The target, a GNAT family acetyltransferase from Barrientosiimonas: MLTTPRLRLLPTMTGRPGVGRWLAHDDRGPVATWALAWPSRIDQGRAGVEAQLTCEVEGRCRLEGLASEGAEAVLAYAFATRRLLRVFAETPADDDAARGLAERLGMRYVRAFHLCRPVEDDADPCTVEYAMTYAEWHLGARPPAAQTG

The starting design, an 84-residue minibinder: MKIYTQKELEKAIEEFFKKYFKERGLDYELKFIDNGGEPEFRLKVSEKGKIIYFLEYPLYNIIQHMALRNISLEELLELQVAYI

The site centres on a target strand running from R108 to H114. The binder's third strand pairs with it, while the second and third helices reach the target's R41–R46 loop and nearby E50, L85 and R86. Every structure and outcome here comes from a computer prediction, with nothing measured in a lab.

Each trial alters the best design so far, called the parent, and is compared with it. Changes carry forward only when the variant ranks higher.

## Trial 1: E56→D

Binder E56 hydrogen bonds to target Y109 and pairs backbones with A112, so what does shortening it with E56→D do? Predicted affinity decreases. The backbone pairing survives, but the bond to Y109 disappears. Aspartate has the same charge with one carbon less, which suggests that reach matters here.

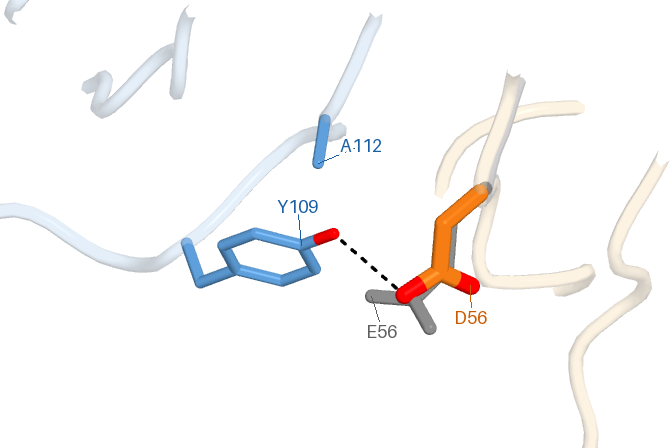
E56→D beside target Y109 and A112, with the old side chain gray, the new one orange and target residues blue. Throughout, dashed lines are the polar contacts of just the one model drawn; a bond that most other predictions lack is treated as absent in the text.

## Trial 2: I51→K

What about I51→K, at a third-strand position with no consistent target contact? The variant ranks higher and becomes the parent. K51 now rests against target C116. Lysine's long, flexible chain may let it touch the target while keeping its charged tip in water.

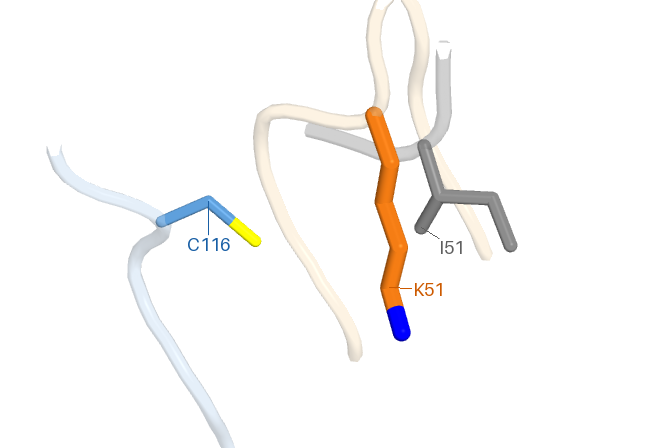
I51→K with target C116.

## Trial 3: L79→H

L79, in the binder's third helix, leans on target I42. How does the more polar L79→H fare? The ranking is essentially unchanged, so leucine stays. Histidine also lies against I42, while contacts elsewhere are both gained and lost. Its ring apparently covers this hydrophobic spot about as well as leucine does.

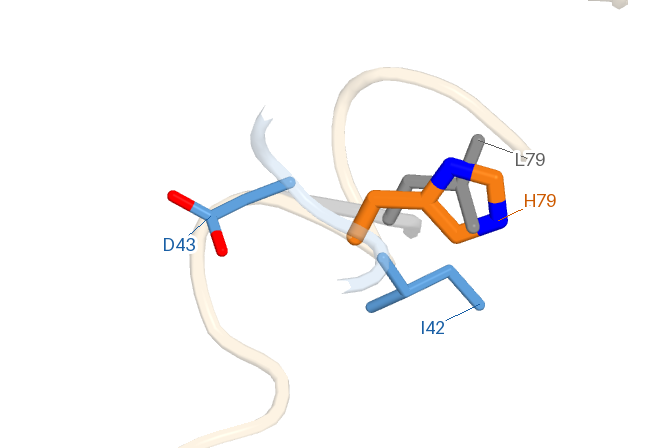
L79→H near target I42 and D43.

## Trial 4: Y57→I

What follows from Y57→I, which replaces a third-strand ring lying against target R111? Predicted affinity falls sharply. The variant cannot be placed reliably on the target, so its contacts are unknown. One plausible reason for the drop is that a broad aromatic face supports arginine in a way that compact, branched isoleucine cannot.

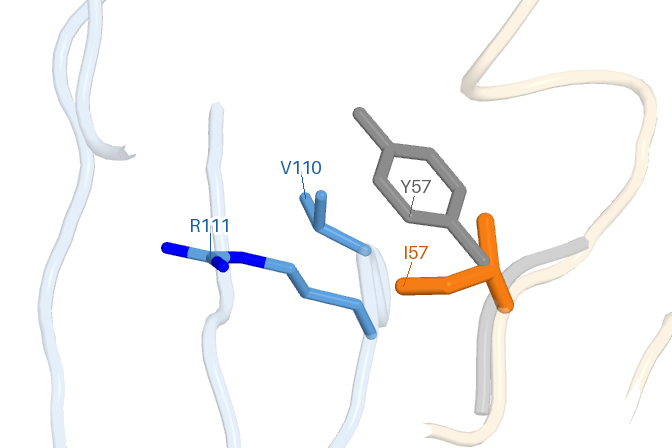
Y57→I overlaid on the parent's pose, with target V110 and R111.

## Trial 5: Q80→E

Binder Q80, in the third helix, hydrogen bonds to target R111 and the backbone of D43. What happens when Q80→E makes it an acid? The design underperforms in silico. E80 forms a salt bridge with R111, but the D43 bond goes, as does the backbone pairing of binder I52 with target C116. Glutamine both donates and accepts hydrogen bonds, whereas charged glutamate only accepts, and the new attraction may not cover that loss.

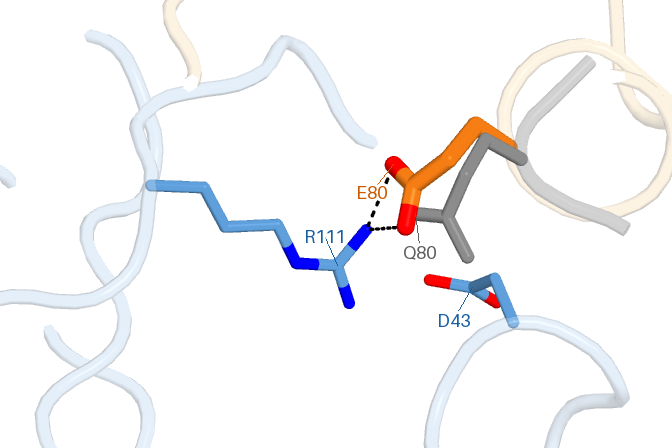
Q80→E with target D43 and R111.

## Trial 6: L68→D

On the second helix, L68 nestles against target E50 and R86. How does L68→D suit these charged neighbours? It ranks far lower. Aspartate only grazes target R46 and T133, and binder R69 loses its bond to the target's Q44 backbone. Leucine probably covers the carbon-rich stems of the charged residues, a job for which a short acid is poorly equipped.

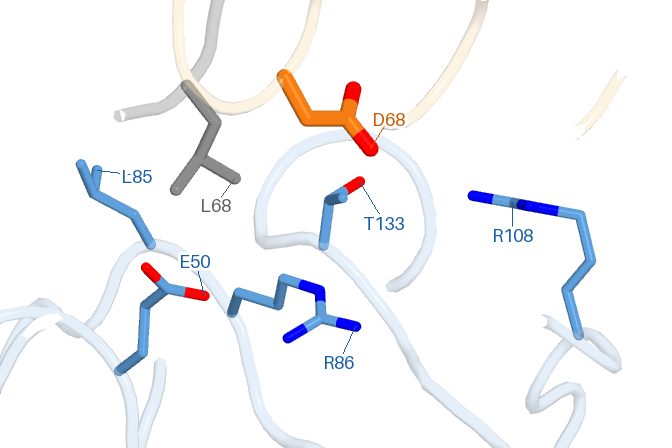
L68→D among target E50, L85, R86, R108 and T133.

## Trial 7: Q80→L

What if Q80→L puts a hydrophobic side chain where glutamine bonds to target D43 and R111? This is expected to reduce affinity greatly. Leucine makes only glancing contact with either residue, and its side chain cannot hydrogen bond. Together with the glutamate result, this suggests that position 80 depends on polar interactions, best supplied by the amide.

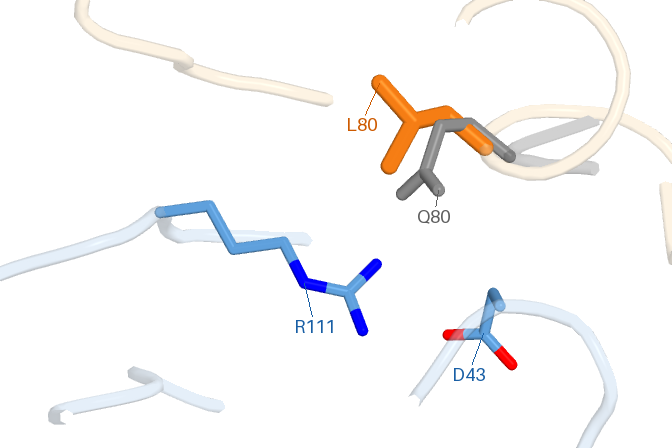
Q80→L beside target D43 and R111.

## Trial 8: I52→W

I52, in the binder's third strand, pairs its backbone with target C116. What does the extra bulk of I52→W bring? The variant ranks lower. That pairing is lost, and tryptophan merely brushes target H114, P118 and V119. Although binder F54 gains contacts, replacing a strand-favoring isoleucine with a large ring may disturb the local backbone fit.

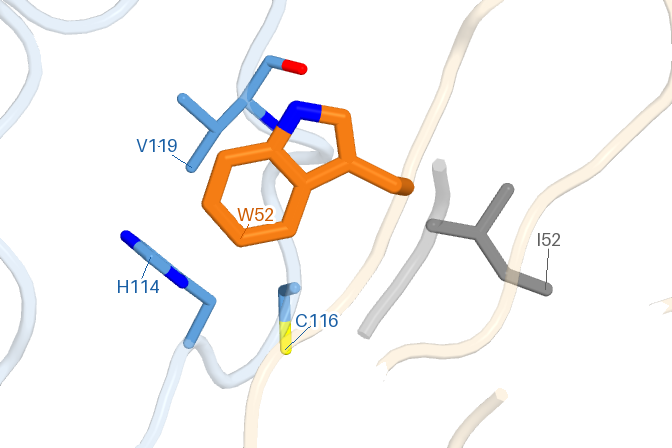
I52→W near target H114, C116 and V119.

## Trial 9: Y53→I

Next along the strand, Y53 lies against target H114 and L115. How does Y53→I compare? Predicted affinity drops steeply. Isoleucine makes only faint contact with target H114 and C116. It suits a strand well, but seems to lack the reach and flat surface that tyrosine offers here.

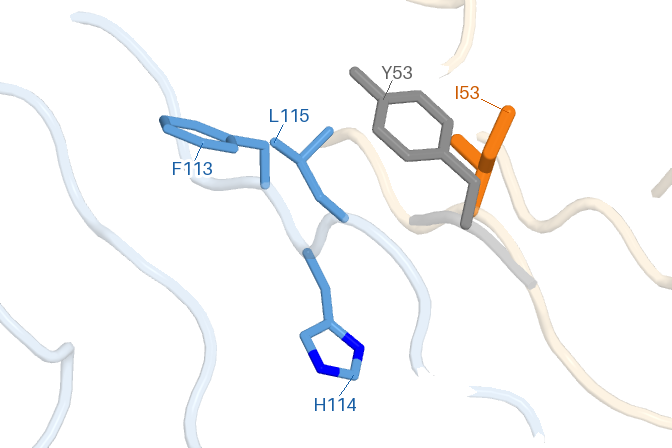
Y53→I with target F113, H114 and L115.

## Trial 10: L55→Q/E56→M/R69→Q

Binder L55 skims target R111 to F113, and E56 bonds to target Y109 and A112. R69, on the second helix, forms a salt bridge with target E50, bonds to the Q44 backbone and touches G45. What does L55→Q/E56→M/R69→Q make of this arrangement?

It underperforms badly in silico. Q55 gains a hydrogen bond to target R111 and contact with F113, but M56 keeps only its backbone pairing, and Q69 has just a hydrogen bond to E50. The lost polar contacts may outweigh the gains, though no single change can be blamed.

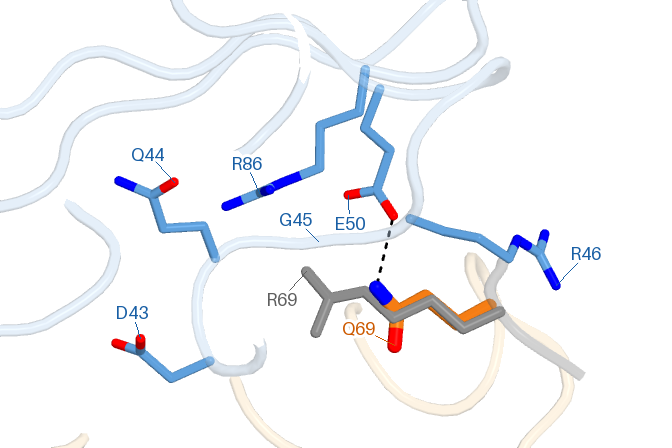
R69→Q with the target's D43–R46 stretch, E50 and R86.

## Trial 11: K50→M/R69→S/Y83→V

Binder K50, in the third strand, grazes target P118, R69 links to target Q44 and E50, and Y83 in the binder's tail rests on target D43 and L115. Where does K50→M/R69→S/Y83→V land? It ranks far below the parent. M50 settles against P118 and V83 keeps D43, but S69 hardly reaches target R46 and E50. Losing the salt bridge is a plausible cost, inseparable here from the other changes.

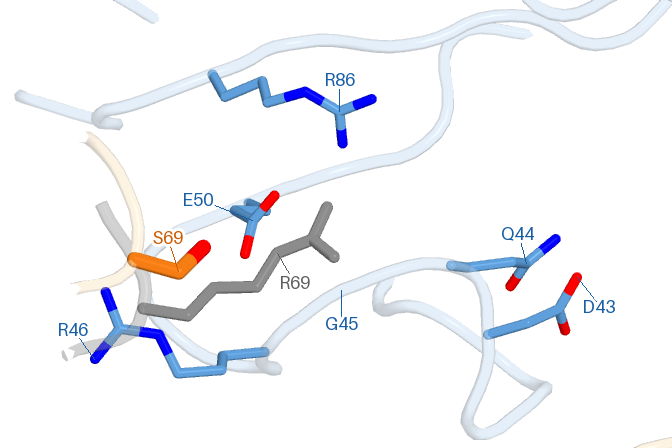
R69→S with the target's D43–R46 stretch, E50 and R86.

## Trial 12: I3→K

I3 sits in a loop near the binder's N terminus, without lasting target contact. What is the effect of I3→K? Predicted affinity increases, and K3 joins K51 in the parent. Lysine makes no lasting contact either, so the contacts do not explain the gain.

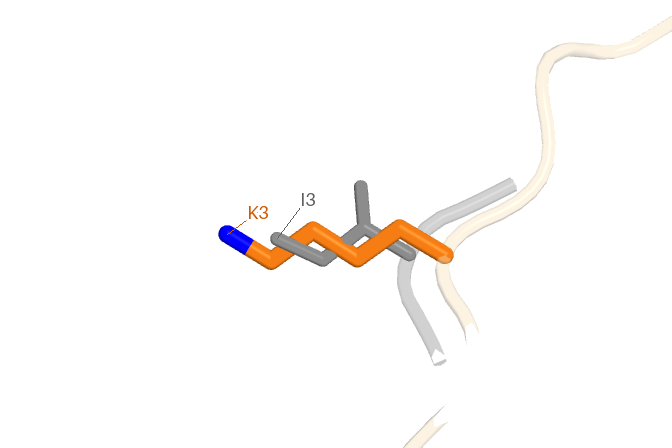
I3→K, with no target residue near enough to show.

## Trial 13: R69→F

Binder R69 engages target Q44, G45 and E50, but also sits near the positive charge of target R86. How does the uncharged ring of R69→F perform? It is expected to reduce affinity. Phenylalanine lies against target R46, E50 and R86, while neighbouring binder L68 loses contacts with R46 and E50. Arginine's salt bridge and hydrogen bond appear to be worth more than relief from the like charge.

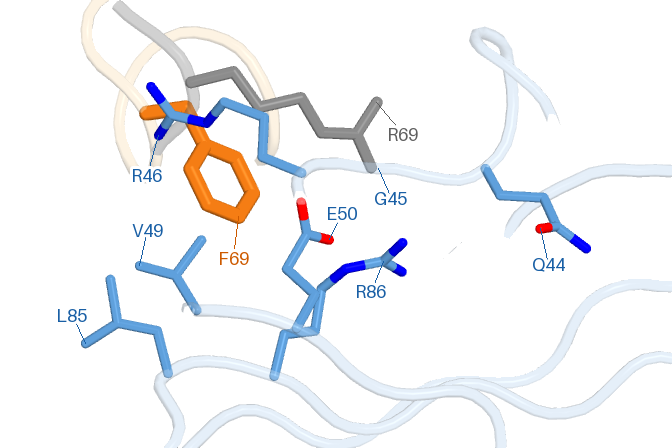
R69→F among target residues including Q44, R46, E50 and R86.

## Trial 14: K51→L/N61→D/L79→R

In this parent, K51 pairs backbones with target V119, N61 on the second helix bonds to the backbone of target Y109 and V110, and L79 touches target I42. What comes of K51→L/N61→D/L79→R?

A large decrease in predicted affinity follows. L51 contacts target V119 and E120 without the pairing, and R79 still meets I42. D61 touches V110 but trades its hydrogen bonds for a salt bridge with target R108. Losing bonds to the target backbone may be responsible, though the changes are not tested separately.

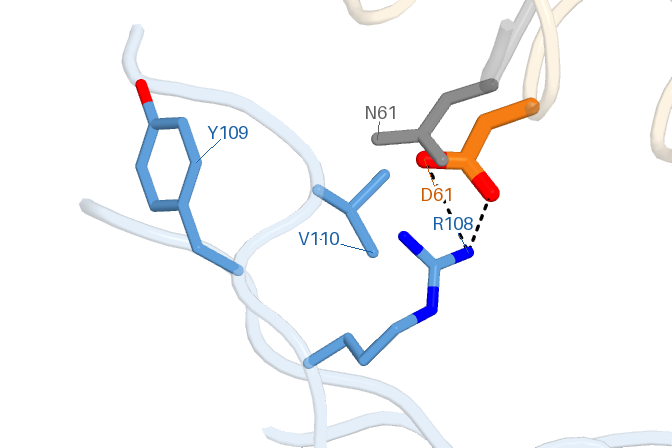
N61→D beside target R108, Y109 and V110.

## Trial 15: Y53→R

With binder Y53 now resting on target H114, what does the long, charged side chain of Y53→R do? The design ranks lower. Arginine only skims target H114 and L115. As isoleucine also fares poorly here, the aromatic ring probably matters more than length or hydrophobicity alone.

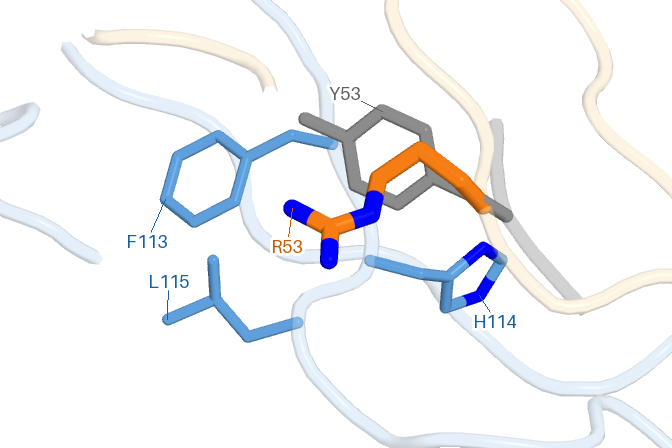
Y53→R with target F113, H114 and L115.

## Trial 16: N61→S

How does N61→S affect the helix position that bonds to the backbone of target Y109 and V110? Predicted affinity holds about level, and the parent keeps asparagine. Serine bonds to V110 and sits against it, while binder Y60 picks up a bond to the Y109 backbone. A smaller hydrogen bond donor seems sufficient when a neighbour shares the work.

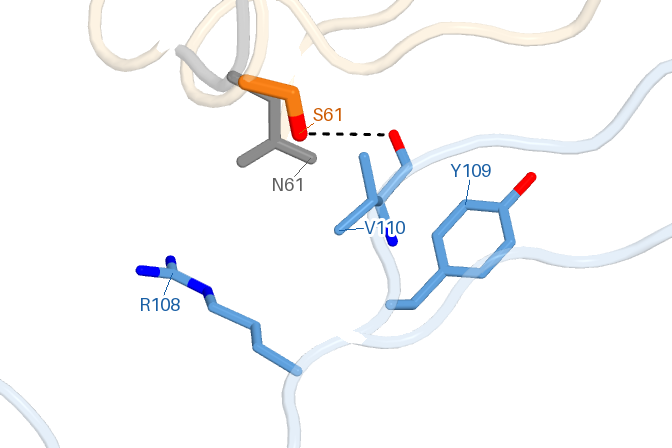
N61→S beside target R108, Y109 and V110.

## Trial 17: F54→D

F54, in the third strand, touches target A112 and pairs backbones with H114. What happens when F54→D swaps its ring for a small acid? The ranking hardly moves, and phenylalanine stays. D54 loses the A112 contact but preserves the pairing, suggesting that this position contributes mainly through its backbone.

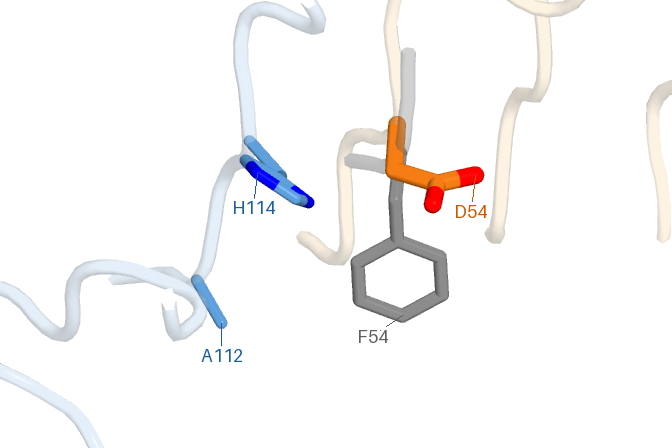
F54→D with target A112 and H114.

## Trial 18: E40→L/H65→N/L79→H

Binder E40, in the second strand, has no regular target partner, H65 in the second helix leans on target R86, and L79 meets target I42. How does E40→L/H65→N/L79→H fare?

It outperforms the parent in silico, and all three changes are kept. L40 still lacks a partner, N65 lightly touches target R86 and V110, and H79 retains I42. Binder Y83 shifts from target D43 and L115 to R41 and the I42 backbone. That rearrangement may help, but no change can take individual credit, and L79→H alone was neutral in an earlier parent.

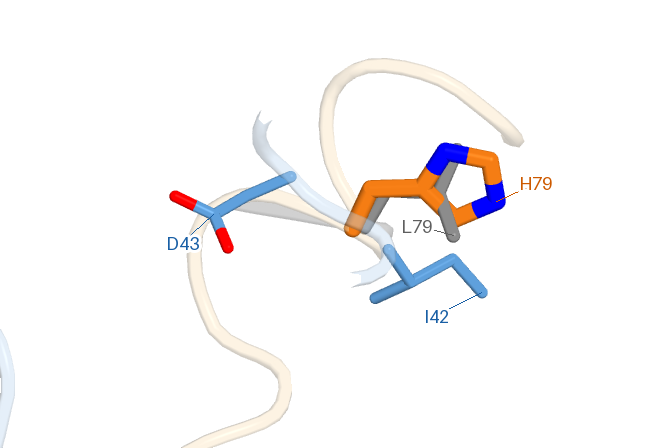
L79→H beside target I42 and D43.

## The resulting design

The best design carries I3→K/E40→L/I51→K/H65→N/L79→H. It ranks far above the start, with a confidently predicted interface.

Its sequence: MKKYTQKELEKAIEEFFKKYFKERGLDYELKFIDNGGEPLFRLKVSEKGKKIYFLEYPLYNIIQNMALRNISLEELLEHQVAYI

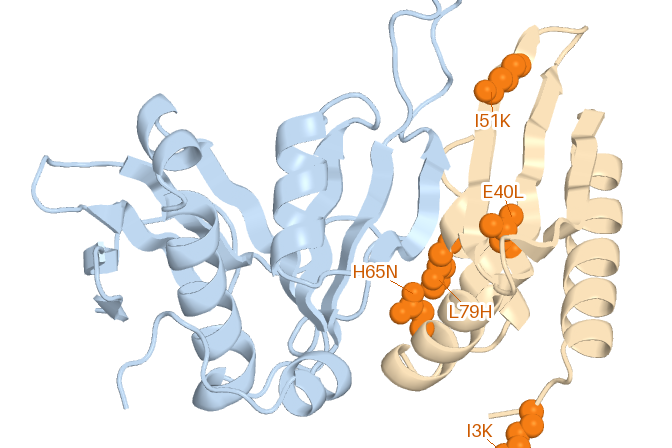
The final complex, with the target pale blue, the binder pale orange and side chains that differ from the start as orange spheres.

## What this target wants

The predictions favor a binder strand paired with target A112 and H114. Along it, they prefer aromatic rings at 53 and 57, against target H114 and R111, and a glutamate at 56 long enough to reach target Y109. On the binder's helices, they favor leucine at 68 against target E50 and R86, arginine at 69 for target E50 and the Q44 backbone, and glutamine at 80 for target R111. Position 61 appears to suit a hydrogen bond donor facing the target backbone, either asparagine or serine.

Binder position 54 tolerates aspartate and 79 tolerates histidine. The gains traceable to single changes come from lysines at 3 and 51, where the original residues had no consistent target contact.

The computed results argue against shortening side chains that reach polar partners, removing the rings at 53 or 57, or putting tryptophan at 52. They also discourage adding acids simply because the site is rich in arginine: at binder positions 68 and 80, the existing packing and hydrogen bonds are predicted to serve better than an opposite charge.